Designing a minibinder against a DUF6751 family protein

The target is a DUF6751 family protein from Negativibacillus massiliensis.

Target sequence: MLGANRTITIFNRYIDADRKERWAGTVIKGVSWQYSHAAQTGKEGMQTSETCTIRIPVGADTQGKAFVSRRFFLQNQIGMWTVSPKDKIVLGEIWSAPDDDTLPTWLEKNCDAVITINAVSDNRGNFQGTFLGKLLPHIRIGGF

Starting binder sequence: DPELVAELLRLVRVRYREWRRGERREPTRRRVIAILANLPLAEAALRRATDPEIRRFLRRGIRAVRREQRRRRRQ

All structures and outcomes here are computed predictions, and none has been confirmed by experiment.

1. The starting binder is the first baseline, and this design adds D1F+L11F to it. Binder D1, at the N-terminus, forms a salt bridge with target R71, while L11 in helix 1 rests against target V68 and F72. The design ranks far lower, and no reliable complex is predicted. Phenylalanine cannot supply the charge at position 1 and may be too bulky at position 11, so either mutation could be responsible.

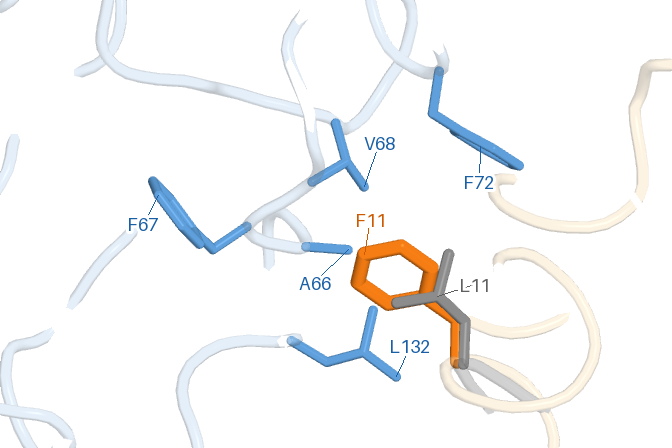
L11F placed on the baseline pose near target V68 and F72, with the old side chain gray, the new one orange and target residues blue. Here and below, any dashes link polar atoms that lie close in one sampled model; the description keeps to bonds found in a majority of the models.

2. R10F+R15V replaces two arginines in helix 1. Binder R10 has no consistent partner, and R15 hydrogen bonds to the backbone of target G64. The pair is predicted to be deleterious and is dropped. F10 now lies against target F131 and L132, V15 makes no steady contact, and the binder shifts, with its A34 gaining target G79 and its I35 losing target M80. The new hydrophobic contact may draw the binder into a less favorable position.

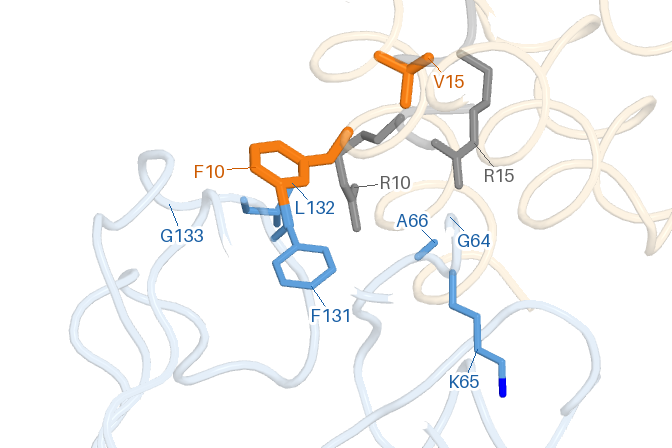
R10F+R15V with target G64, F131 and L132.

3. Next is E7A+N38M. Binder E7, in helix 1, hydrogen bonds to the backbone and side chain of target S69 and leans on target F72. Binder N38, in a loop, only grazes target Q75. This design falls far below the baseline and cannot be placed on the target with confidence. Alanine has no side-chain group for hydrogen bonding, which is a plausible cause, although M38 may contribute.

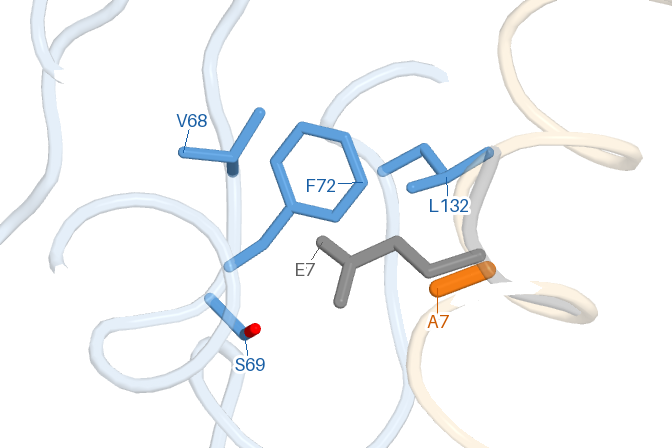
E7A placed on the baseline pose beside target V68, S69 and F72.

4. E3D+I35V shortens two side chains by one carbon each. Binder E3 in helix 1 pairs with target R71, and I35 in helix 2 sits against target M80. The design ranks lower, so the baseline stands. D3 keeps the salt bridge, but V35 only brushes target F72 and M80. Looser hydrophobic packing at position 35 seems the likelier cost, though the mutations are not tested separately.

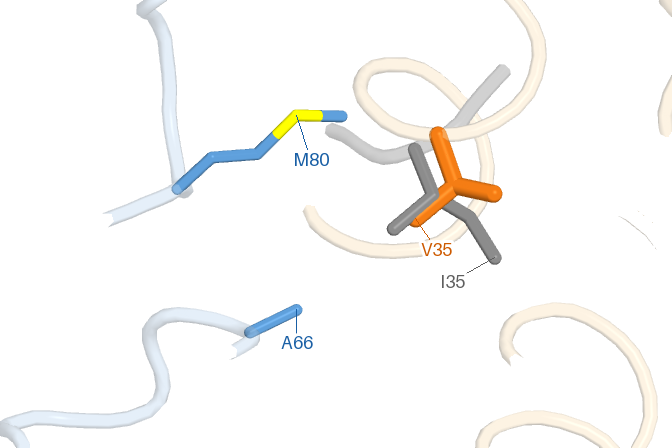
I35V with target A66 and M80.

5. A34N+N38V alters helix 2 and the loop after it. The backbone of binder A34 hydrogen bonds to target N76, while N38 has only its glancing contact with target Q75. The pair is predicted to be beneficial, and this design becomes the baseline. N34 retains the backbone bond and adds packing against target I78 and G79, and V38 settles against target N76. Binder R10 also gains a hydrogen bond to the backbone of target F67. A closer fit along the target loop around N76 probably explains the gain, which belongs to the pair jointly.

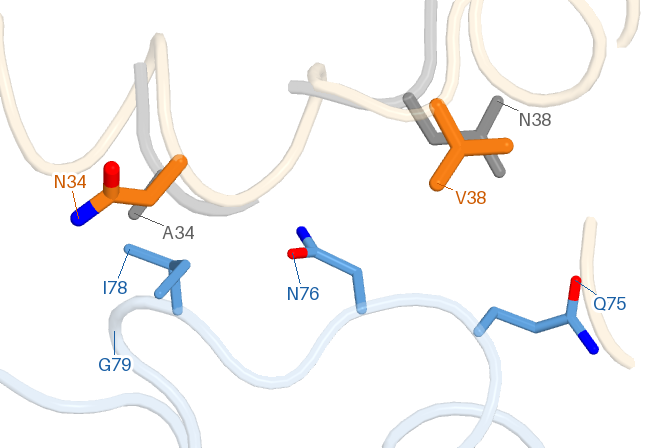
A34N+N38V with target Q75, N76, I78 and G79.

6. L4V+E7Q+N34S changes three contact residues. In helix 1, binder L4 lies against target R71, F72 and Q75, and E7 engages target S69 and F72. Binder N34 meets target N76, I78 and G79. The design ranks far lower, with no dependable pose. Valine and serine have less reach than the residues they replace, and glutamine lacks the charge of glutamate, so several losses may add up.

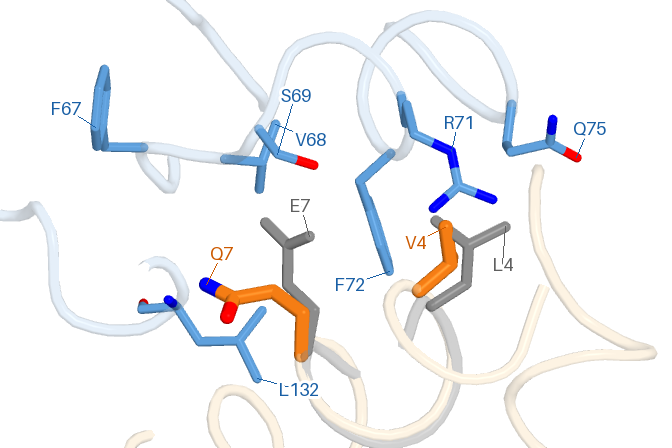
L4V+E7Q placed on the baseline pose near target S69, R71, F72 and Q75.

7. E7W+L41W puts tryptophan at two positions that touch target F72. Binder E7 also hydrogen bonds to target S69, while L41 approaches from helix 3. The pair is predicted to be strongly deleterious, and the placement of the binder becomes uncertain. Two large rings may crowd the target phenylalanine, and losing the glutamate's hydrogen bonds could be costly in itself.

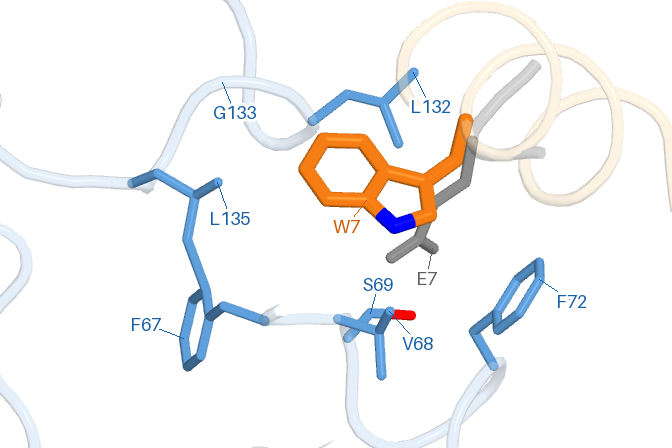
E7W placed on the baseline pose near target V68, S69 and F72.

8. E7R+L8F mutates neighbors in helix 1. Both binder residues contact target F72, and E7 also bonds to target S69. The result ranks far below the baseline and gives no trustworthy complex. Arginine replaces a hydrogen bond acceptor with a donor and brings positive charge near target R71, which is probably unfavorable. F8 may also fit less easily than leucine.

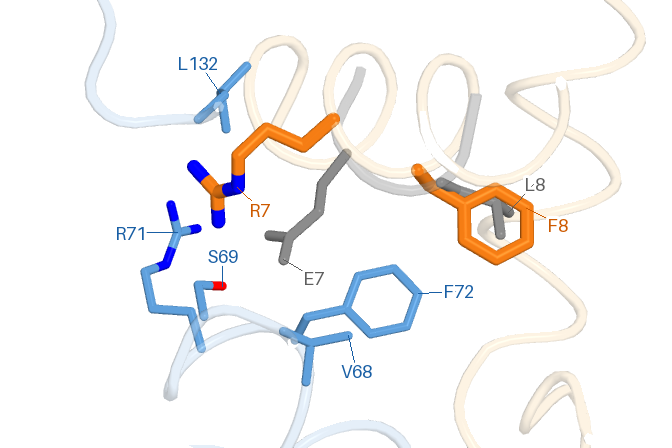
E7R+L8F placed on the baseline pose near target S69, R71 and F72.

9. In L4R+R31L, one position gains a charge and another loses one. Binder L4 rests on target R71, F72 and Q75, and R31 in helix 2 lies against target G64. A large drop in rank follows, and no pose is reliable. A positive side chain seems ill suited to a site beside target R71 and F72, but its effect cannot be separated from that of R31L.

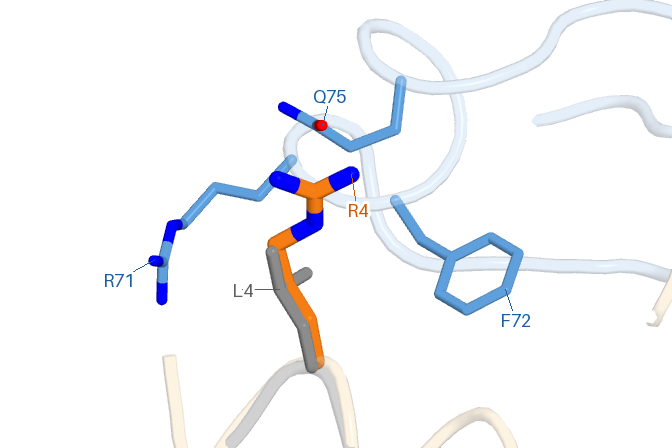
L4R placed on the baseline pose beside target R71, F72 and Q75.

10. P2A+I35L combines a mutation at the start of helix 1 with one in helix 2. Binder P2 has no regular contact with the target, and I35 touches target M80. The design ranks higher, and both mutations are carried forward. A2 stays out of contact, while L35 reaches target F72 as well as M80. Elsewhere, binder R10 loses its bond to target F67, and L11 loses target V68. Leucine branches farther from the backbone than isoleucine and may fit this surface better, though an indirect effect of A2 is also possible.

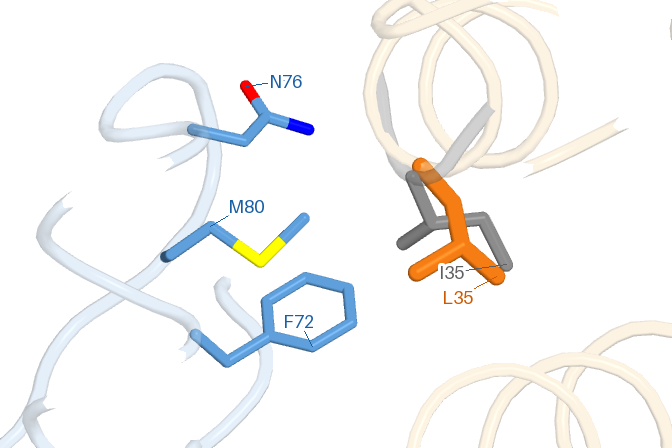
I35L with target F72, N76 and M80.

11. R15P+R31S replaces the binder arginines that meet target G64, R15 through a hydrogen bond to its backbone and R31 through packing. The pair is predicted to be highly deleterious, leaving no credible complex to inspect. Removing both contacts at once may be costly. Position 31 also changes in design 9, which suggests that R31 matters, but neither design isolates it.

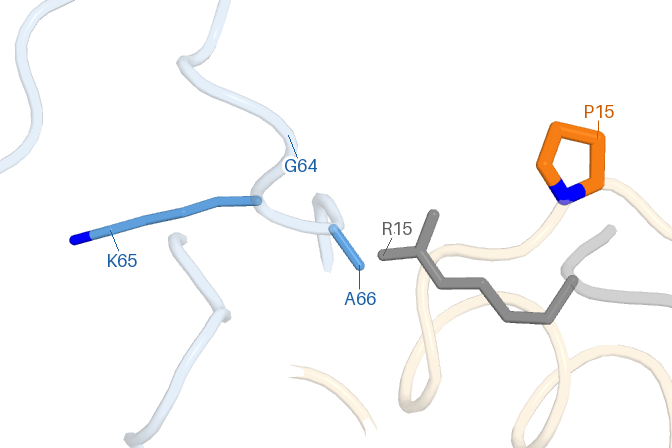
R15P placed on the baseline pose near target G64, K65 and A66.

12. D1W+E7I exchanges two acidic residues for hydrophobic ones. Binder D1 pairs with target R71, and E7 hydrogen bonds to target S69 while resting on S69 and F72. The design ranks far lower, and its binding mode is unresolved. Neither new side chain can reproduce those polar interactions, and extra hydrophobic surface apparently does not compensate.

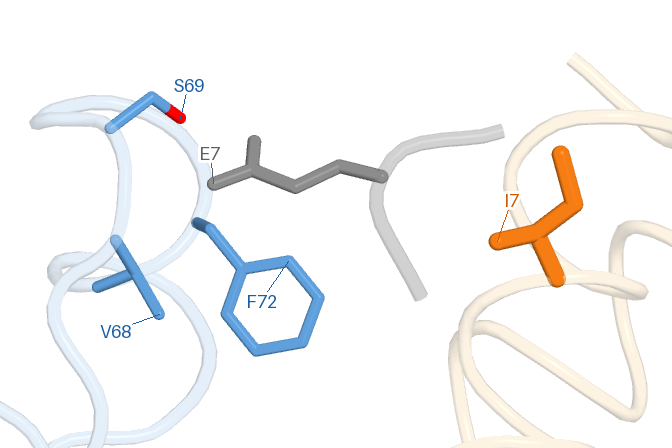
E7I placed on the baseline pose beside target V68, S69 and F72.

13. The mutations here are N34D+V38N+R73A. In the current baseline, binder N34 bonds through its backbone to target N76 and touches target I78, V38 lies against target N76, and R73 in helix 4 has no steady contact. The combination ranks lower and is not kept. D34 preserves the contacts of asparagine, N38 hydrogen bonds to target Q75, and A73 remains out of contact. The new hydrogen bond may be worth less than valine's packing, or the altered charges at positions 34 and 73 may be unfavorable.

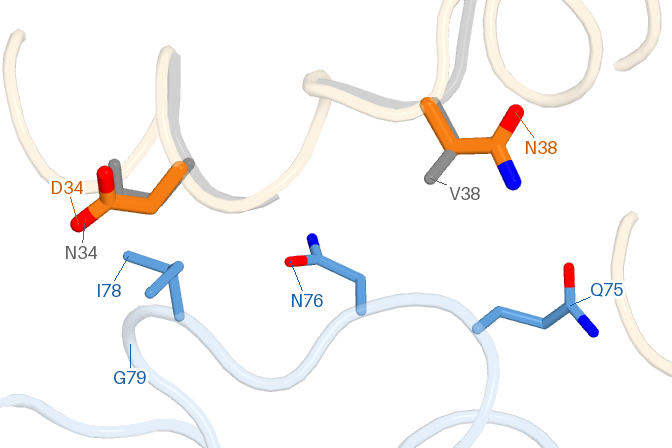
N34D+V38N with target Q75, N76, I78 and G79.

14. A6E+R15P+T28V spans the first two helices. Binder A6 in helix 1 and T28 in helix 2 have no consistent target partners, while R15 bonds to the backbone of target G64. The set is predicted to be beneficial and gives the new baseline. None of the new residues makes a steady contact. Binder L11 regains target V68, V38 moves from target N76 to Q75, and L35 loses target M80. These contacts do not clearly explain the gain. Proline usually disturbs a helix, yet here both it and the loss of the G64 bond are tolerated, which casts more suspicion on R31S in design 11.

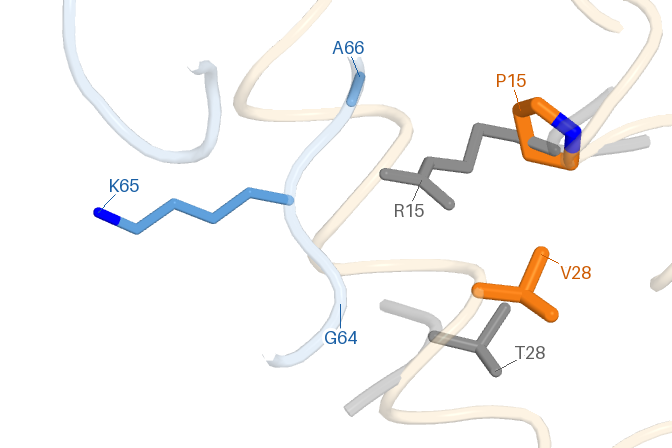
R15P+T28V with target G64, K65 and A66.

15. E7D+L41I keeps the chemical class of both residues. Binder E7 bonds to the backbone and side chain of target S69, and both E7 and L41 lie against target F72. The design ranks far lower. D7 keeps the bond to the S69 side chain and forms a salt bridge with target R71, but loses the backbone bond and the packing. I41 touches target Q75 instead of F72. Binder D1 loses its salt bridge to target R71, and E3 now lies against that arginine. Aspartate is probably too short to do the work of glutamate, and the different branching of isoleucine may further uncover target F72.

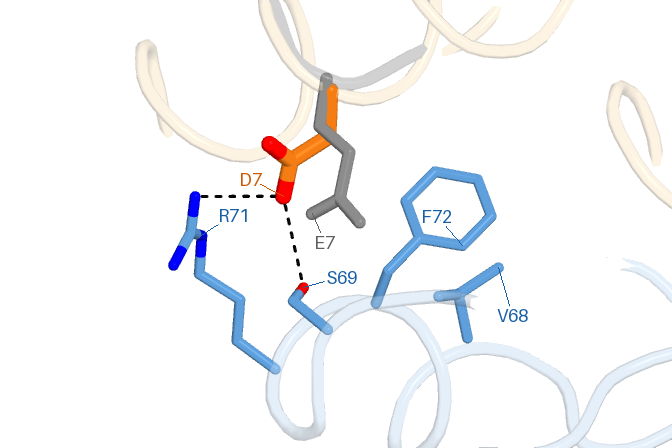
E7D with target V68, S69, R71 and F72.

16. N34S+V38N places small polar residues in helix 2 and the following loop. Binder N34 has its backbone bond to target N76 and packs against target I78 and G79, while V38 contacts target Q75. The predicted effect is strongly deleterious, with no dependable pose. Serine may be too small to cover the target loop, and asparagine may not replace valine's nonpolar contact.

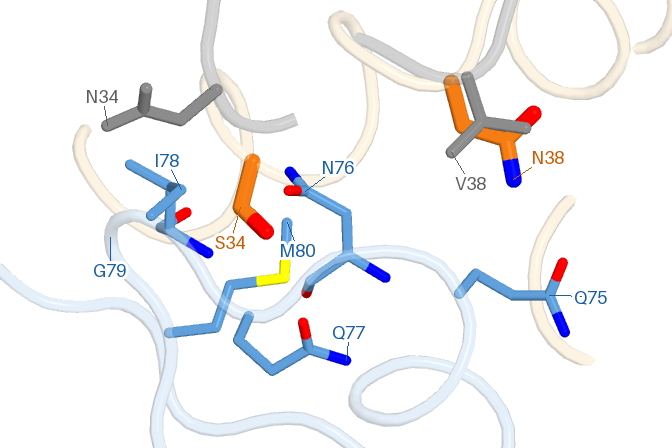
N34S+V38N placed on the baseline pose near target Q75, N76, I78 and G79.

17. E3F+N34L makes two polar positions hydrophobic. Binder E3 forms a salt bridge with target R71, and N34 sits against target N76, I78 and G79. The design ranks far below the baseline, and the binder cannot be positioned reliably. F3 gives up the charge pairing, and leucine may suit the target loop less well than a flat, polar amide. Either could account for the drop.

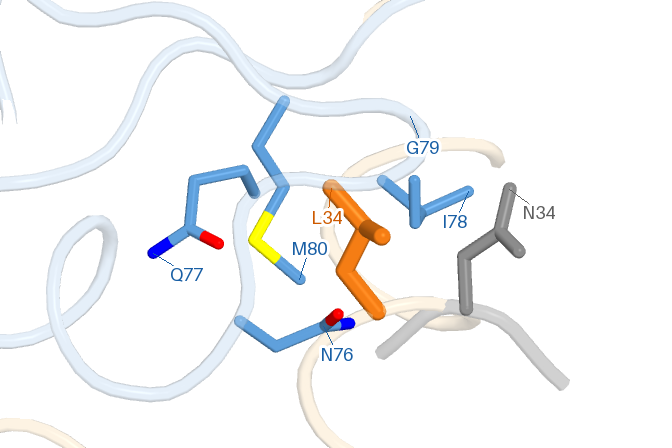
N34L placed on the baseline pose near target N76, I78 and G79.

The best design overall is design 14, which carries P2A+A6E+R15P+T28V+A34N+I35L+N38V. It ranks far higher than the starting binder, and its interface is predicted with confidence.

Final binder sequence: DAELVEELLRLVRVPYREWRRGERREPVRRRVINLLAVLPLAEAALRRATDPEIRRFLRRGIRAVRREQRRRRRQ

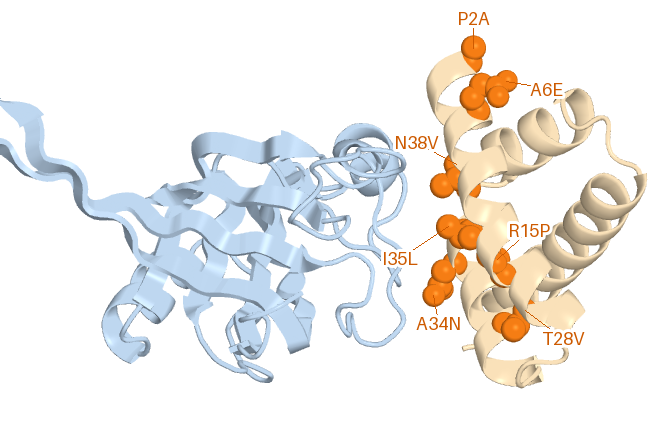
The final complex, with the target pale blue, the binder pale orange and side chains that differ from the start as orange spheres.

The predictions favor a binder that surrounds target F72 with leucines at positions 4, 8, 11 and 41, and that offers acidic residues at positions 1 and 3 to target R71. They favor glutamate at binder position 7, where it reaches both the backbone and the side chain of target S69. Every design that replaces E7 ranks far lower, even with aspartate, although each also carries another mutation. Along target Q75 to G79, the preferred binder pair is N34 with V38. Leucine is favored at position 35 and arginine may be worth keeping at 31, though neither is among the final steady contacts, while R15 is dispensable in the final design.

With the caution that these mutations are tested only in combination, the predictions argue against aromatic or beta-branched replacements for the leucines around target F72, positive charge at binder positions 4 and 7, and hydrophobic residues in place of the interface acids. They also disfavor serine, aspartate or leucine at position 34, valine at 35 and a return to asparagine at 38.